# Reading a nanobody interface, replacement by replacement

A glutamate on one helix of the target hydrogen-bonds to the nanobody's backbone at two neighbouring positions. Around it lies our site, a mostly helical, leucine-rich patch on a putative L-lysine-epsilon aminotransferase.

Target: MNFPVTEENLEETIKNENLALLNIEEAILSNPNKVACIIIEPIQAEGGDNHFRDEFFVGLRNLCDQNEILLIFDEVQTGVGITGKMWAFEHFSAKPDIISFGKKAQVCGVLANKEKFDEIPNNVFRESSRINSTFGGNFIDILRFQLILEVIEKENLVENARIVGEYLLLGLQGLAQKYPDKISNARGRGLMCAVDLPNGAERNKLQELLYQENVIVLSCGDHSIRFRPHLNVSTAEIQMALDKIEVCMAKM

Starting nanobody: QVQLQESGGGLVQAGGSLRLSCAASGTDLFYYMMGWYRQAPGKQREWVAGITMQGRTNYADFVKGRFTISRDNAKNTVFLQMNSLKPEDTAVYYCNRVRSRRGEPAEPWGKGTQVTVSS

Predicted starting complex, target first:
């Protein structure tokens, strides 16, 4: 498991997830045949780097199957190896019907479950003219994505993200243990990690101090920072960032 | 592994009642719509009743008004109360997780519990 769950965090997480599933079921049943899909980030990035249990996705998958609703994972932030698997859905037992991607792929697109859609002979994915967009399946974008995937495979970058991401998470957990009044809730999968500061003002201050030290981090949620290193980052580079985080916290 | 254990079957006279139980291990039934199914000798297994996560119920026409499905998530158990039993209800009864809106069951199956209704 690439993120920490305490007994307190676990109990509240279960309560919130189960309530969400019941609310989703009520919404579906109260709107018969009006819900076509459910879209979710498998790890919520800008919304606070929020993680879900496998059981939540099992419940969500079941709701979708039982009601003939498509499950779509938005993997724009979580895809292409950053979590230590090519796609974040691979961390979970439930599978989406469609994933969306972008950013690290250098192209935006969707992937669909071929077996599920091939059961419908005239589905929208079988004919090139049935799905229109501004770009229409640009050949150059497809080739670029293929080349990116080849580099990721050749250089073993998904495995690097897993290994170096574990190093990053352990380092953040160590800082949270050492400075519990300054940072907390170290969490992540692969290189996609985050921590909380006491409030938004303290978060913004740390982010600014790190920027001055040439460490770029992103804000998320109300009071969190998150990391988005390149897939080929080294443990040495991560340790430099961790050292600078500690120095910057001392100035706060 | 998921295991489903059906019980409560037996021999009963027409017009009688039985209460079937389905206890599960290796899975938390909360996350599933659950169903009861039955299979008479030489016939295909058929859906009898279903219950959603919130407890909404649905029934096959041939049992409507006579059977009641319920669930106790704390005990990880689903029940089927069968009243006004008919000889045509004679079958092996199974519980299962419901996979689709059409009531298609998941795998694996339990052993089932035999219900025999005499005339």

Every structure and outcome here comes from computation, with nothing measured in the lab. Numbering is sequential along each chain.

That glutamate is E25, met by binder M53 and Q54 in CDR2. In CDR1, binder F30 and Y31 cover target N18, L21 and L22, while CDR3 reaches target Q66 and E68. Each mutant is built from, and compared with, the best design so far.

## M33->K + S100->N

True or false: M33->K + S100->N costs the binder some binding. Prediction: false; it gains binding.

In CDR1, methionine rests against target Q66, while lysine only grazes it. In CDR3, serine and asparagine both just brush target D65 and Q66. These contacts don't explain the gain. Both replacements carry forward.

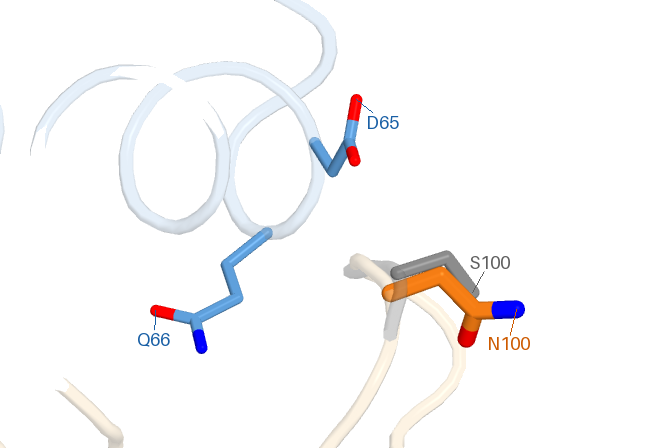
Binder S100->N beside target D65 and Q66, with the old side chain gray, the new one orange and target residues blue. Throughout, dashed lines are the polar contacts of just the one model drawn; a bond that most other predictions lack is treated as absent in the text.

## T52->N + R101->Y

Before we order T52->N + R101->Y, does it hurt binding? Prediction: yes, badly.

Binder T52 in CDR2 skims target E25 and L29. Binder R101 in CDR3 forms a salt bridge with target E68 and hydrogen-bonds to target N33 and Q66. The mutant has no reliable placement, and either replacement could be responsible.

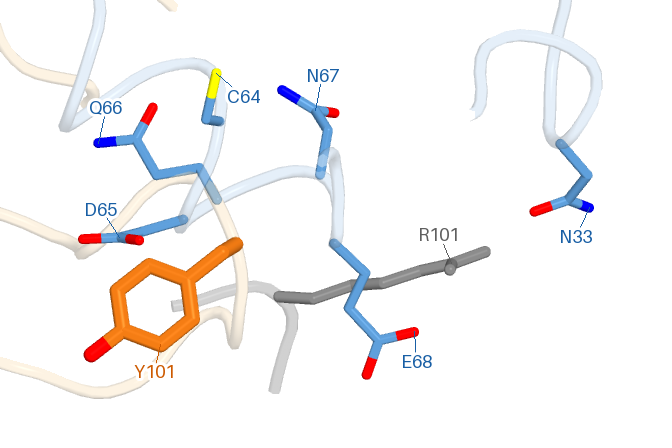
R101->Y laid onto the earlier design's pose, near target N33, Q66 and E68.

## T52->Y + Q54->Y

Does T52->Y + Q54->Y weaken or strengthen the grip? Prediction: it weakens it greatly.

Binder Q54 lies against target L22 and E25, hydrogen-bonding to the L22 backbone. Two aromatic rings may crowd this helix, though the mutant's position is too uncertain to tell.

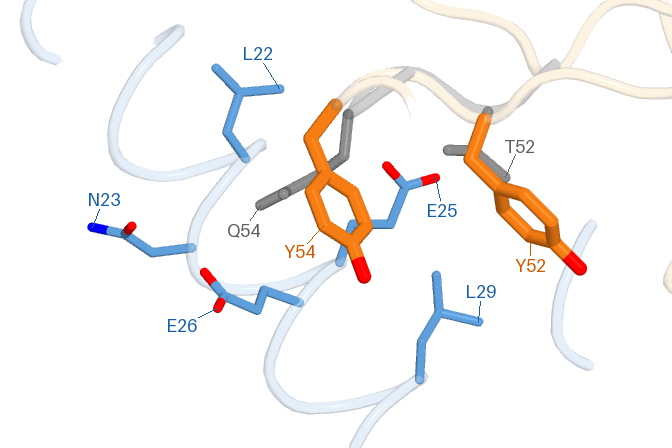
Q54->Y and T52->Y near target L22, E25, E26 and L29.

## Y32->E + R99->Y

Does Y32->E + R99->Y bind more tightly than the best design so far? Prediction: no, far less tightly.

Binder Y32 leans on target N62, and R99 hardly reaches D65 and Q66. No dependable complex emerges. Adding a negative charge and removing a positive one may suit this acidic surface poorly.

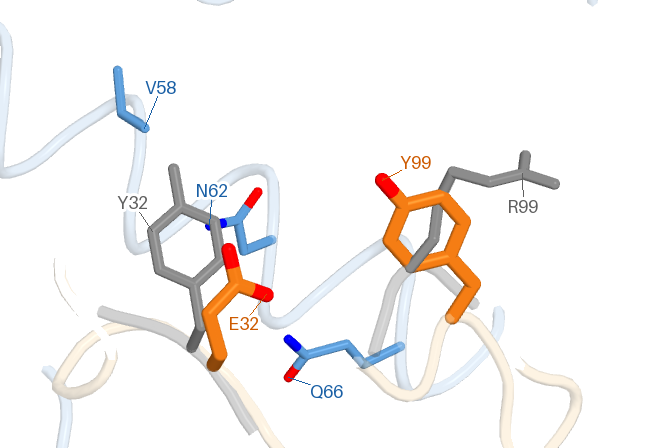
Y32->E and R99->Y near target V58, N62 and Q66.

## F30->Y + T52->I

Does F30->Y + T52->I reduce the binder's hold? Prediction: yes, sharply.

Binder F30 covers target N18 and L22. Tyrosine brings a hydroxyl to that partly greasy spot, while isoleucine enlarges position 52. Either might explain why the mutant finds no convincing fit.

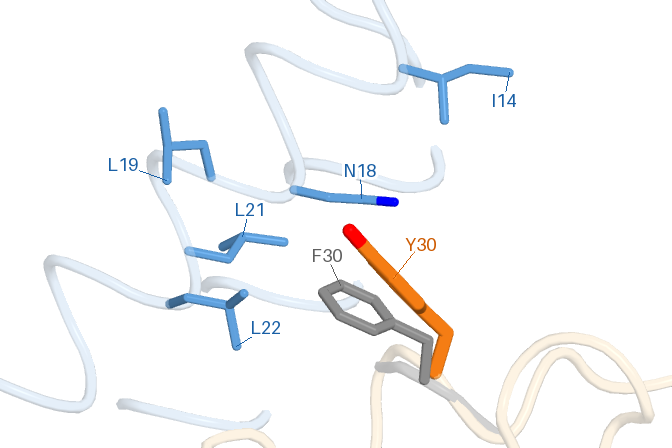
F30->Y laid onto the earlier design's pose, near target N18, L21 and L22.

## F30->V + T52->Y

How does F30->V + T52->Y affect recognition? Prediction: recognition suffers severely.

Valine offers less surface to target L22, and tyrosine adds bulk near E25. Again the placement is unreliable. Every enlargement of binder T52 has accompanied a steep loss, suggesting limited room, though none comes alone.

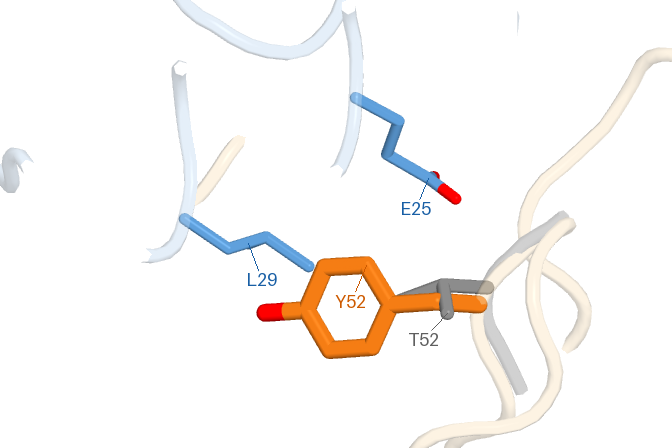
T52->Y beside target E25 and L29.

## T52->V + Q54->I

True or false: T52->V + Q54->I costs binding. Prediction: false; binding improves.

Valine, about threonine's size, now settles against target E25. Isoleucine gives up the hydrogen bond to target L22 but keeps touching L22 and E25, retains the backbone bond to E25, and adds E26. Binder M53 trades side-chain contact with E25 for L22, and Y32 gains target V58. Better nonpolar packing plausibly outweighs the lost bond. Both replacements stay.

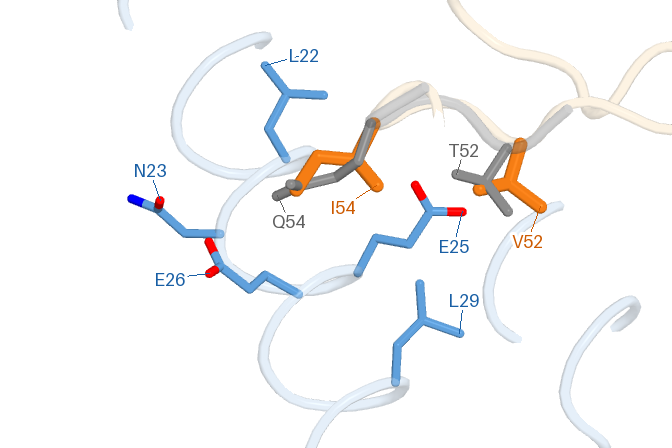
Q54->I and T52->V against target L22, E25 and E26.

## V98->I + R99->K

Would ordering V98->I + R99->K hurt binding? Prediction: yes, binding suffers.

In CDR3, position 98 keeps its backbone bond to target Q66, and 99 stays marginal. Farther away, binder M53 regains contact with target E25, while Y31 stops nestling against N18. Perhaps these conservative replacements shift the whole binder.

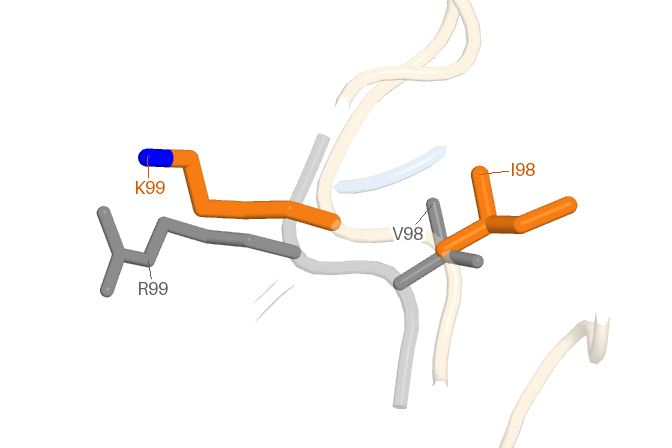
V98->I and R99->K, with no target residue close enough to draw.

## Y31->D + R56->T

Does Y31->D + R56->T weaken or strengthen the grip? Prediction: it weakens it drastically.

Binder Y31 hydrogen-bonds to target N18 and R53, and through its backbone to N62, while lying against L21, E55 and G59. Aspartate is too short to span these and brings like charge toward E55. Yet binder R56, which touches target L29, also changes, and no trustworthy pose remains to separate the effects.

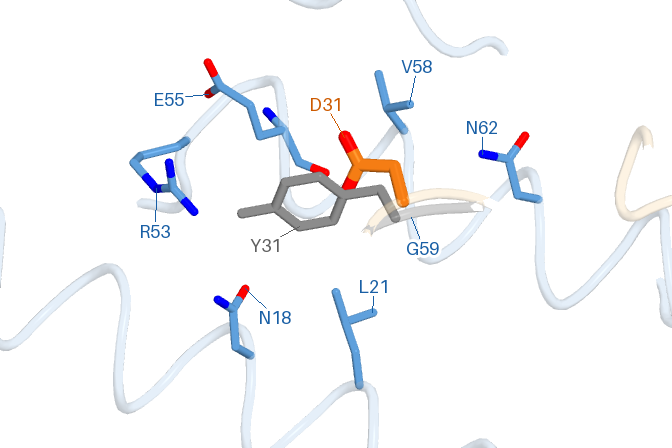
Y31->D laid onto the earlier design's pose, among target N18, L21, R53 and E55.

## L29->I + R101->S

Does L29->I + R101->S bind more tightly than the best design so far? Prediction: yes, more tightly.

Binder position 29, in CDR1, makes no lasting target contact either way. Serine 101 loses arginine's salt bridge with target E68 and its bond to N33, but hydrogen-bonds to E68 and pairs backbones with D65. A short polar residue may seat CDR3 better, although isoleucine could help by shaping CDR1. Both are kept.

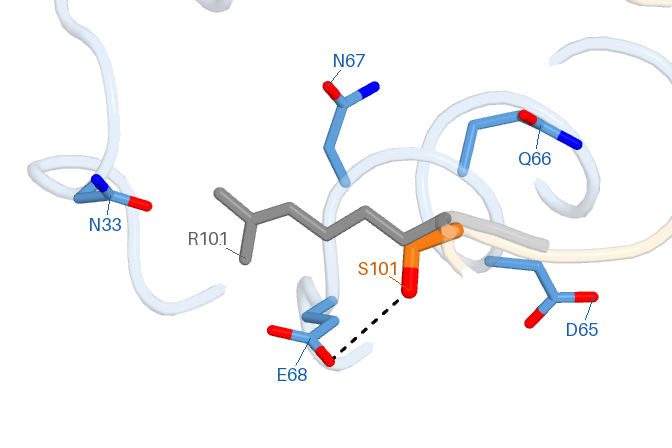
R101->S beside target D65, Q66 and E68.

## K33->T + R56->F

Does K33->T + R56->F reduce the hold? Prediction: yes, the hold is reduced.

Binder K33 now rests against target Q66; threonine keeps that contact and adds a hydrogen bond. Phenylalanine still touches target L29 but loses arginine's salt bridge with E26. Shedding two positive charges may outweigh the new bond.

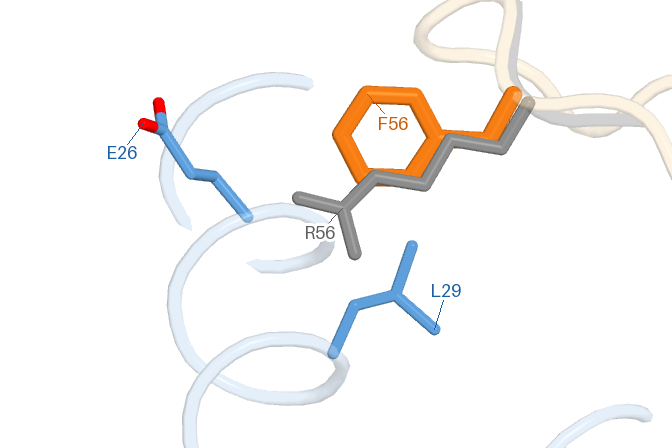
R56->F beside target E26 and L29.

## M53->R + N100->S

What does M53->R + N100->S do to recognition? Prediction: recognition deteriorates greatly.

Binder M53 sits among target L21, L22 and L63, an unwelcoming place for a charge. The mutant cannot be placed reliably. Serine 100 merely restores a peripheral starting residue, so arginine is the likelier cause.

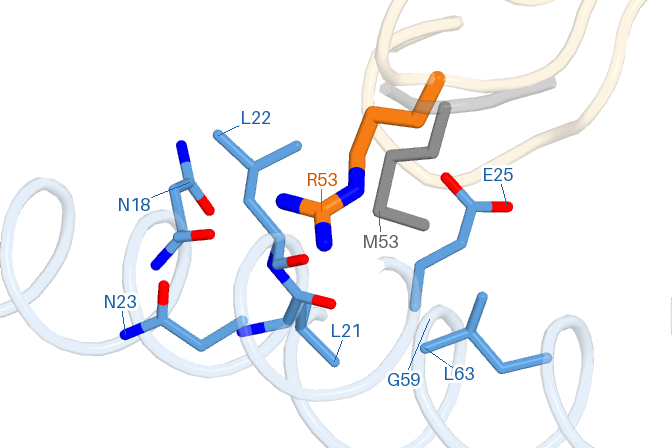
M53->R laid onto the earlier design's pose, near target L21, L22 and L63.

## V52->T + R56->K

True or false: V52->T + R56->K costs binding. Prediction: false; binding is essentially retained.

Threonine swaps valine's packing against target E25 for a hydrogen bond. Lysine keeps the charge and the contact with target L29, without the E26 salt bridge. That bridge may be dispensable, or the changes may cancel. Neither replacement is adopted.

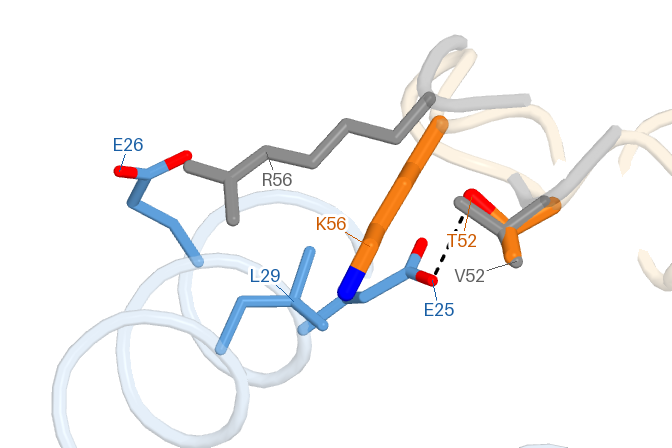
R56->K and V52->T near target E25, E26 and L29.

## R56->S + N100->Y

Before we order R56->S + N100->Y, does it hurt binding? Prediction: yes, heavily.

Serine lacks arginine's charge and reach toward target E26 and L29, while tyrosine adds bulk near D65 and Q66. With no credible pose, neither can be singled out.

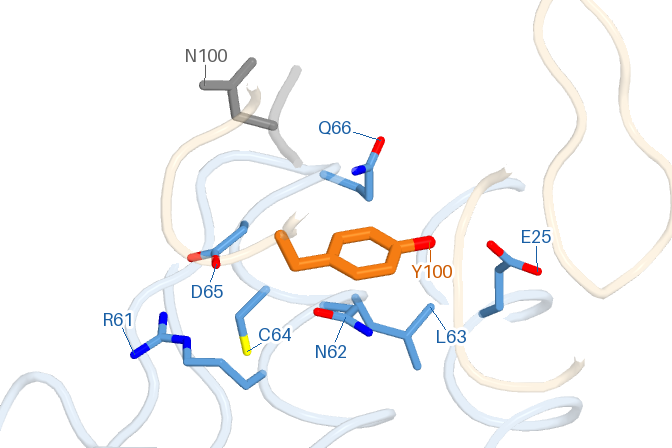
N100->Y laid onto the earlier design's pose, near target N62, D65 and Q66.

## What this target wants

The best design overall carries L29->I + M33->K + T52->V + Q54->I + S100->N + R101->S. Its modelled interface is confident, and it is predicted to bind far better than the start.

Final nanobody: QVQLQESGGGLVQAGGSLRLSCAASGTDIFYYKMGWYRQAPGKQREWVAGIVMIGRTNYADFVKGRFTISRDNAKNTVFLQMNSLKPEDTAVYYCNRVRNSRGEPAEPWGKGTQVTVSS

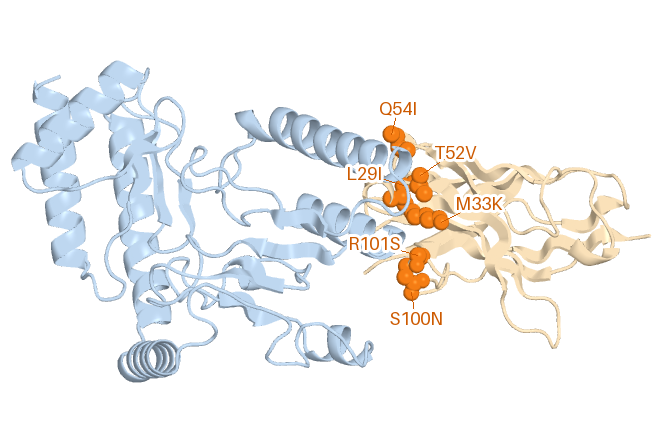
The final complex, with the target pale blue, the binder pale orange and side chains that differ from the start as orange spheres.

Replacements always come in pairs here, so single-position preferences are inferences. The predictions favor aromatics at binder positions 30 to 32, especially Y31, stretching from target N18 to N62. In CDR2 they favor nonpolar M53 and I54 against the target's leucines, with backbone bonds to E25, a compact valine or threonine at 52, and a long, positive side chain at 56 near target E26 and L29. Along target D65, Q66 and E68, they favor binder K33, backbone bonding from V98, and a small hydrogen-bonding residue at 101.

They disfavor bulk at binder positions 52 and 100, acidic replacements for the CDR1 tyrosines, an uncharged position 56, and a charge pushed into the leucine patch.